The target is the UPF0342 protein BY453_101172 from Halanaerobium.

Target sequence: MSVQDTARRLQRKLKNSDEYQNYLELRKKVMAKEGSKKMLRDYQNLMMEMQTKRMSGEELSEEDKEKLQNLQNFIEINNNVKKYLEAEYSLSKMINDIQKIIFSDIEVGIPEQELQDDTVQDDTEESN

Starting binder sequence: MSEELIEATEELIREMARKYGVSEKGLMAELEDVKNSKNPKMALFRMLKGDNMFLFQVSKANPGDREILRAVREVNKLIDKVMDLLHAE

Structure prediction before any mutation:
Amino acid sequence: MSVQDTARRLQRKLKNSDEYQNYLELRKKVMAKEGSKKMLRDYQNLMMEMQTKRMSGEELSEEDKEKLQNLQNFIEINNNVKKYLEAEYSLSKMINDIQKIIFSDIEVGIPEQELQDDTVQDDTEESN
Amino acid sequence: MSEELIEATEELIREMARKYGVSEKGLMAELEDVKNSKNPKMALFRMLKGDNMFLFQVSKANPGDREILRAVREVNKLIDKVMDLLHAE
Repeated sequence: MSVQDTARRLQRKLKNSDEYQNYLELRKKVMAKEGSKKMLRDYQNLMMEMQTKRMSGEELSEEDKEKLQNLQNFIEINNNVKKYLEAEYSLSKMINDIQKIIFSDIEVGIPEQELQDDTVQDDTEESN
Repeated sequence: MSEELIEATEELIREMARKYGVSEKGLMAELEDVKNSKNPKMALFRMLKGDNMFLFQVSKANPGDREILRAVREVNKLIDKVMDLLHAE
């Protein structure tokens, strides 16, 4: 069995995992109800807006901070949106763990120091 | 959150500010909000997803610019390091 065939088996197990199935189920539940869908959309839009302000150096107003706090409080009492966000985090952890397993101790390329035996390297400026 | 995780996140912030001109002060303030939140790990996870989106948009806006795309890959490695530390705790 090839490395690619084993990877396809892993992908099948990932798709059938509790973490992935729970994530898909909660995503579907959130999107099926206009109230939950709007709450998630408002949260993601506000998070993006806040980050954009932070990156530009603009200070968040007290109104902005209150708006975010209020929305987070509503999410805490909306079980499906809360569970969706938690499921997204759990799926991220599983994917991260799988990536670490797959790429652990995989040597790709030769380190530049091992190729540079202190011989003169062409110092021409990088063209690309 | 561990000191190692916080330090790795600060390194990411400084590198983003250096490479893309985003506000170091603003992103450090966001990190302070993350540290003071009810669920700092979830908050940091959300911050990192936003950083990924920002880098994706930089790449999309600069197709074929090899220097910008190399910088995006380098900053993505820092995001991956923070994500590894986050999920190891």

All structures and binding outcomes here are computed predictions, and none has been measured.

## Step 1: H87→F

Binder H87, in helix 4, lies against target Y89, S92, K93 and N96, hydrogen bonding to S92 and, through its backbone, to K93. Does H87→F increase predicted binding, decrease it or leave it unchanged?

It increases it, and this variant becomes the reference, the best design so far, on which further edits are made. F87 keeps the same neighbors and the backbone bond but loses the bond to S92. This patch probably values a hydrophobic ring more than a polar partner.

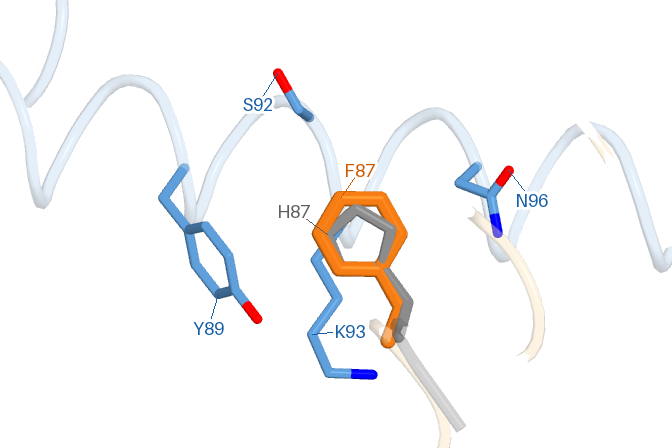
H87→F, with the old side chain in gray, the new one in orange and target Y89, S92, K93 and N96 in blue. The close-ups each come from a single predicted structure, whose polar contacts are dashed; the text follows the consensus of the predictions, so the two can differ.

## Step 2: R46→Q/D51→F

In binder helix 3, R46 forms a salt bridge with target E88, rests on L85 and hydrogen bonds to that residue's backbone. Binder D51 hydrogen bonds to target Q51. What is the expected outcome of R46→Q/D51→F?

Probably improved binding, and both edits join the reference. Q46 only grazes the target, while F51 sits against target Q51 and M55. Binder E30 now hydrogen bonds to target Q51, and binder F45 regains contact with target E88. Covering the greasy M55 side chain may outweigh the lost salt bridge, but neither edit is tested alone.

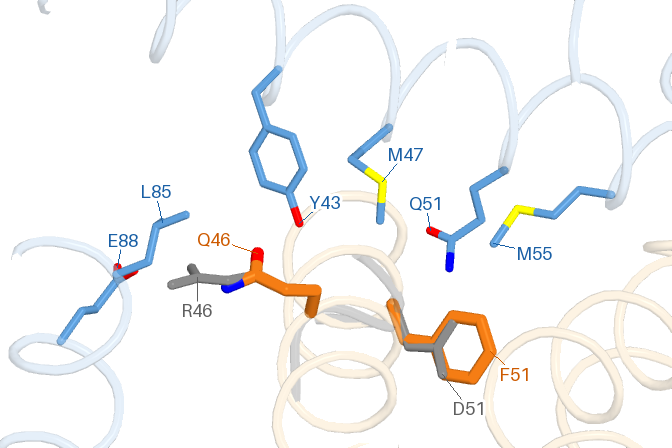
R46→Q/D51→F with target Y43, M47, Q51, M55, L85 and E88.

## Step 3: E30→Q

Binder E30, in helix 2, hydrogen bonds to target Q51 and lies along Q51 and R54. Can the E30→Q variant out-bind the reference?

No, it is predicted to fall far short. Q30 keeps the hydrogen bond and the R54 contact, but the binder shifts, and its M42 leaves target E86 and Y89. Since the two side chains have similar shapes, the negative charge near the positive R54 is probably what matters.

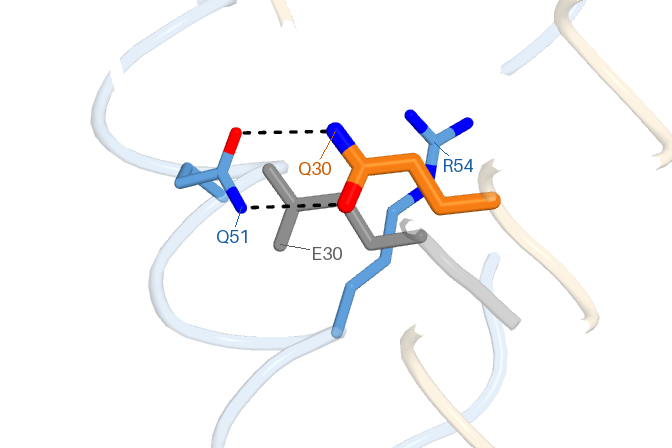
E30→Q beside target Q51 and R54.

## Step 4: G50→L/N62→S

Binder G50, in helix 3, just brushes target Q51, and loop residue N62 has no lasting contact. Does G50→L/N62→S raise predicted binding, lower it or leave it unchanged?

It is about unchanged, so the reference stays. L50 reaches target M47, M48 and Q51, and binder M53 also meets M48. The added hydrophobic contact brings no evident gain for this pair of edits.

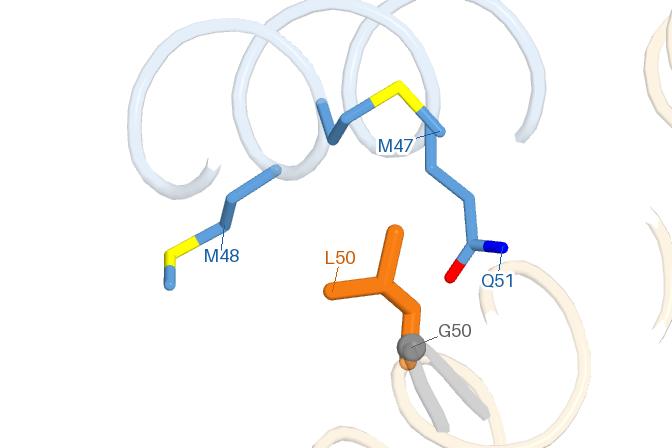
G50→L with target M47, M48 and Q51.

## Step 5: E11→K/R18→K

Binder E11 and R18 sit in helix 1, and neither touches the target consistently. What is the expected outcome of E11→K/R18→K?

Probably much diminished binding. Neither lysine engages the target. Elsewhere, binder F87 loses contact with target S92 and N96, while binder D80 meets target K100. Contacts at the edited positions do not explain the drop, and this step cannot separate the two edits.

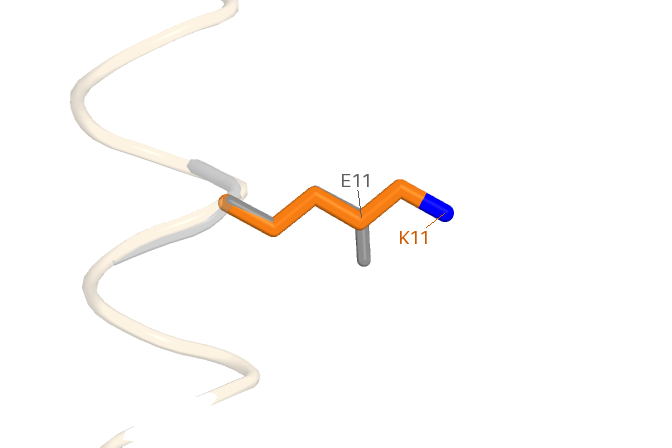
E11→K, with the old binder laid onto the new pose and no target residue close enough to draw.

## Step 6: I6→T/R18→K

Binder I6, like R18, belongs to helix 1 and has no regular partner on the target. Can the I6→T/R18→K variant out-bind the reference?

No, the prediction is a tie, and neither edit is kept. T6 and K18 also stay out of the interface, which may be why they are tolerated. That turns suspicion toward E11→K in step 5.

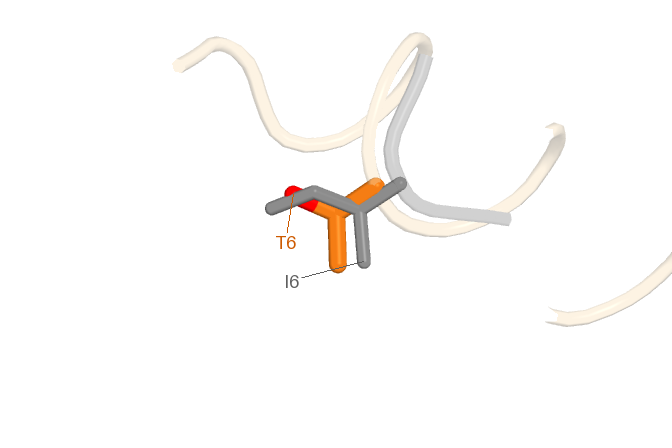
I6→T, with no target residue near enough to show.

## Step 7: L27→K/K38→V

Binder L27, in helix 2, rests on target M55, while loop residue K38 skims target N73. Does predicted binding rise, fall or hold with L27→K/K38→V?

It falls sharply. The binder can no longer be placed reliably, so its new contacts are unknown. A charged lysine plausibly suits M55 less well than leucine does, though K38→V may contribute.

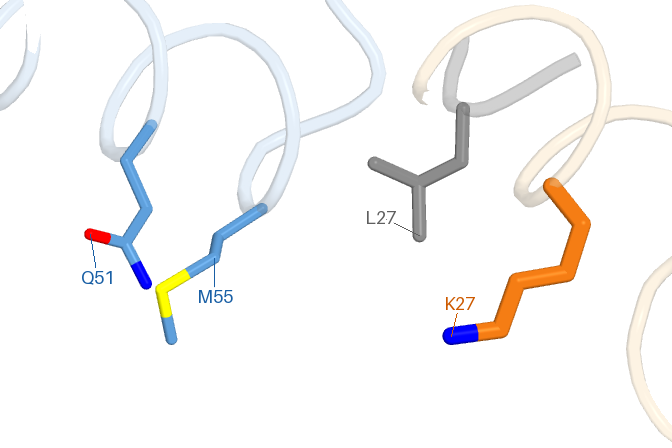
L27→K near target Q51 and M55.

## Step 8: E11→K

Binder E11 makes no stable contact with the target in the reference. What is the expected outcome of E11→K alone?

Probably much weaker binding, so this edit suffices for a loss like that in step 5. K11 remains outside the interface, yet binder F45 loses target E88 and binder F87 loses target S92. Binder D84 leaves target K100 and lies near the like-charged D97. The charge reversal may act indirectly, but the contacts do not show how.

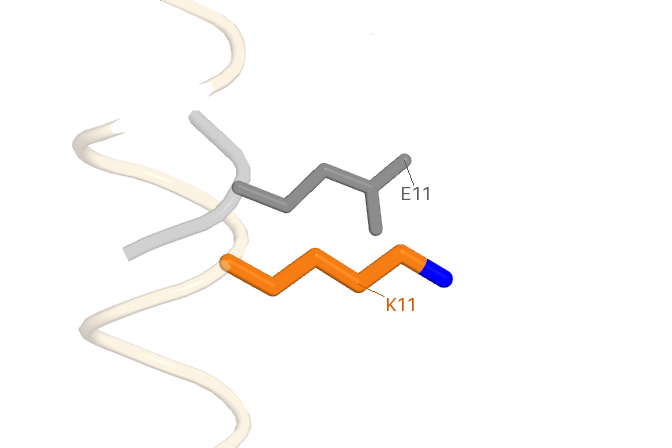
E11→K, with no target residue within drawing range.

## Step 9: S23→A/Q46→N

Binder loop residue S23 shares a backbone-to-backbone hydrogen bond with target M55, and binder Q46 lightly touches target Y43, M47, L85 and E88. Can S23→A/Q46→N out-bind the reference?

No, it is predicted to do far worse, with no dependable arrangement on the target. Alanine retains the backbone atoms but might reshape the loop, and asparagine favors helices less than glutamine does. Either could be responsible.

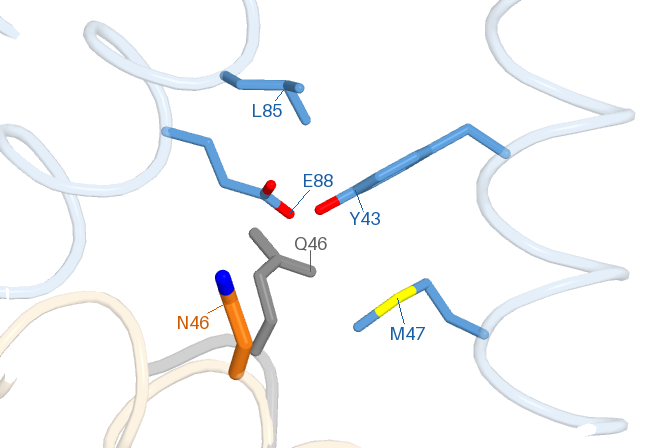
Q46→N laid onto the reference pose, with target Y43, M47, L85 and E88.

## Step 10: K41→Q/F45→L

In binder helix 3, K41 grazes target Y89, and F45 spreads across target E88, Y89 and S92. Does K41→Q/F45→L increase modelled binding, decrease it or leave it unchanged?

It decreases it greatly. Q41 still grazes Y89, but L45 retains only Y89 of its former partners. The binder shifts, its K25 forming a salt bridge with target E59 and its F87 losing target N96. Leucine probably cannot cover the surface that the broad ring does.

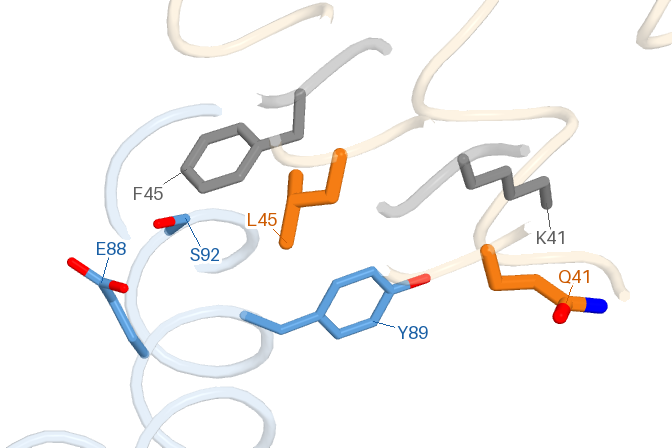
K41→Q/F45→L with target E88, Y89 and S92.

## Step 11: A29→K

Binder A29, in helix 2, only just reaches target R54. What is the expected outcome of A29→K?

Probably greatly diminished binding, and no trustworthy model of the complex emerges. A long, positive side chain here may crowd or repel R54, which the binder's acidic E30 and D33 both engage.

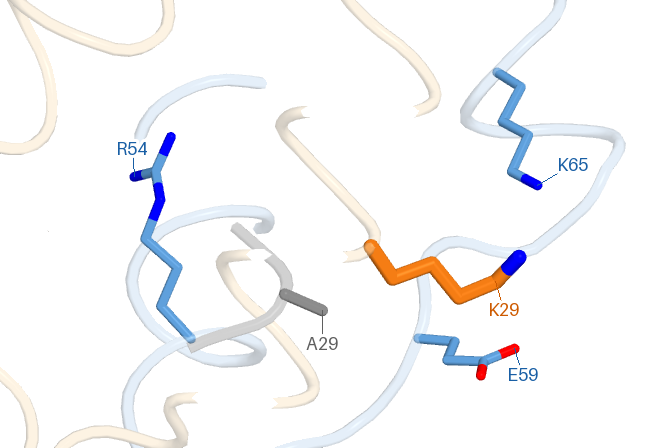
A29→K with target R54, E59 and K65.

## Step 12: K41→D

Binder K41 makes only glancing contact with target Y89. Can the K41→D variant out-bind the reference?

No, it is predicted to tie, and the reference stands. D41 touches Y89 just as lightly, so charge seems to matter little here. This points toward F45→L as the costly edit in step 10, without proving it.

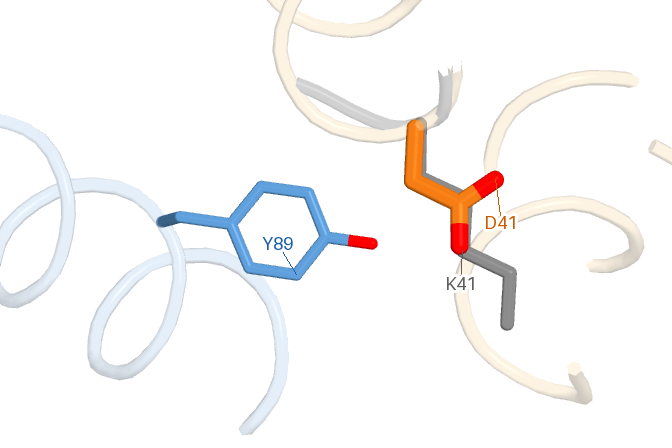
K41→D beside target Y89.

## Step 13: V22→G/M42→F

Binder loop residue V22 leans on target M55, and binder M42, in helix 3, lies against target E86 and Y89. Does V22→G/M42→F strengthen predicted binding, weaken it or leave it alone?

It weakens it severely, leaving the binder's placement uncertain. Glycine removes a side chain from M55 and may loosen the loop, while a rigid ring may not fit where flexible methionine does. Their effects cannot be separated.

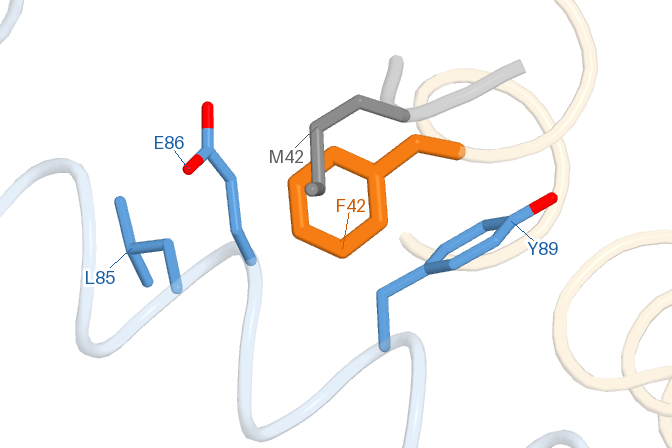
M42→F laid onto the reference pose, with target L85, E86 and Y89.

## Step 14: R18→K

Binder R18, in helix 1, has no persistent target contact. What is the expected outcome of R18→K alone?

Probably unchanged binding, and the edit is not carried forward. K18 keeps the positive charge and stays clear of the interface. This agrees with step 6, and with E11→K driving the loss in step 5.

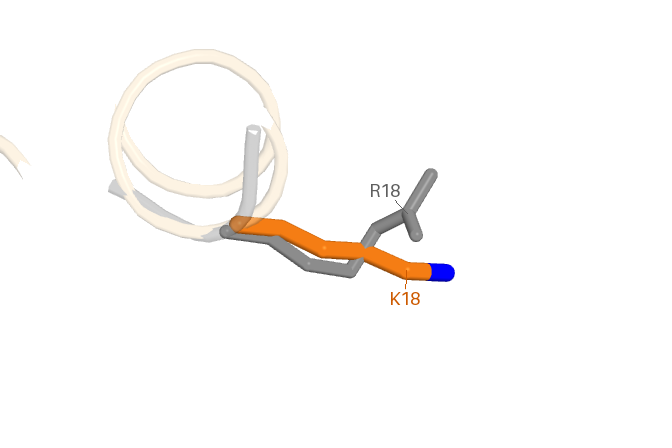
R18→K, with no target residue close enough to appear.

## Step 15: L27→Y/K49→Y

Binder L27 touches target M55, and binder K49, in helix 3, forms a salt bridge with target E88. Can L27→Y/K49→Y out-bind the reference?

No, its predicted binding falls far short, and the model is too uncertain to give contacts. Tyrosine cannot supply the charge at position 49 and may be too bulky at position 27. Either edit, or both, could explain the loss.

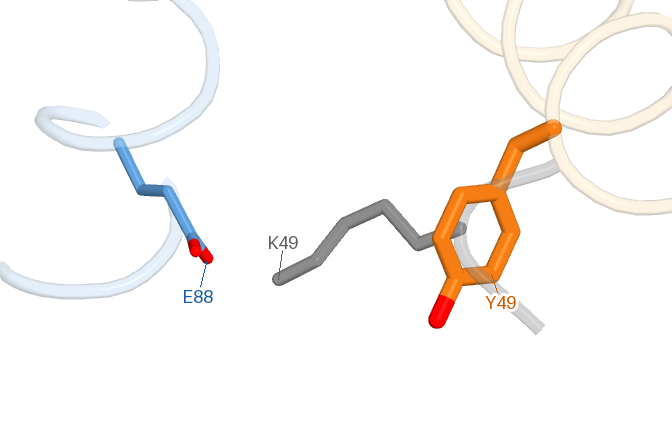
K49→Y laid onto the reference pose, beside target E88.

## Step 16: D33→E/F51→L

Binder D33, in helix 2, forms a salt bridge with target R54, and binder F51 covers target Q51 and M55. Does predicted binding go up, go down or stay level with D33→E/F51→L?

It goes down steeply, and no convincing bound structure is found. Both edits look conservative, but glutamate's extra length may misalign the salt bridge, and leucine offers less surface than the ring. Neither effect is isolated.

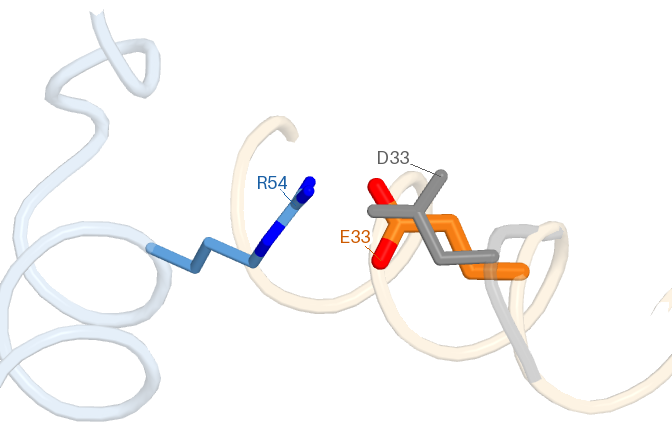
D33→E laid onto the reference pose, beside target R54.

## Step 17: L27→I/F87→E

Binder L27 rests on target M55, while binder F87 sits among target Y89, S92, K93 and N96. What is the expected outcome of L27→I/F87→E?

Probably far weaker binding, with no reliable picture of the interface. Glutamate likely pays a price for shedding water where the ring sat, even with target K93 nearby. Isoleucine's different branching may also disturb the fit against M55.

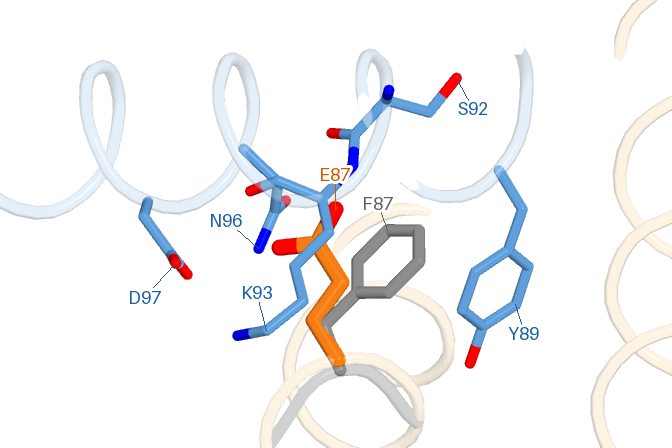
F87→E laid onto the reference pose, with target Y89, S92, K93, N96 and D97.

## What the predictions favor

The best design overall comes from step 2 and carries R46→Q/D51→F/H87→F. It is predicted to bind better than the start, with a confidently modelled interface.

Final binder sequence: MSEELIEATEELIREMARKYGVSEKGLMAELEDVKNSKNPKMALFQMLKGFNMFLFQVSKANPGDREILRAVREVNKLIDKVMDLLFAE

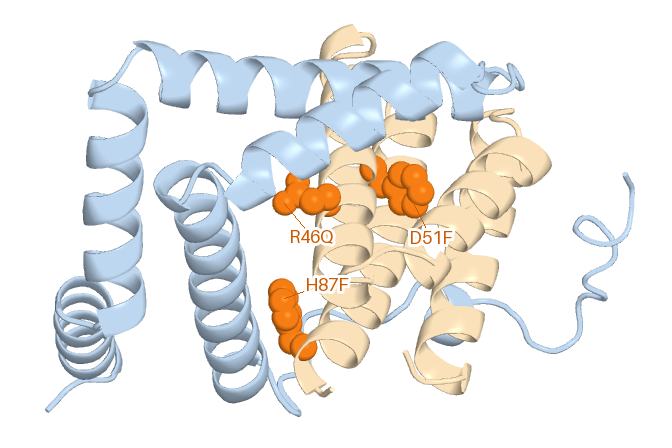
The final complex, with the target in pale blue, the binder in pale orange and the side chains changed by R46→Q/D51→F/H87→F as orange spheres.

The predictions favor a binder that covers two helical patches of the target with hydrophobic side chains and pairs up the charges beside them. At the first, binder V22, L27, F51 and F54 gather around target M55, which also hydrogen bonds to the binder's S23 backbone. Alongside, the binder's acidic E30 and D33 engage target R54, and E30 hydrogen bonds to target Q51.

At the second, around target Y89 and S92, the favored design has phenylalanines at binder positions 45 and 87, with M42 beside them. Binder K49 pairs with target E88, and binder D84 meets target N96 and K100. Single edits directly support phenylalanine over histidine at 87 and glutamate over glutamine at 30, whereas most other preferences rest on paired edits or modelled contacts.

The predictions argue against lysine at binder position 29, next to target R54, and at position 11, despite its lack of contact. They also suggest caution about shrinking the aromatic residues, replacing L27 or putting charge into either hydrophobic patch. The edits tried at binder positions 6, 18, 50 and 62, along with K41→D, appear tolerated but bring no predicted gain.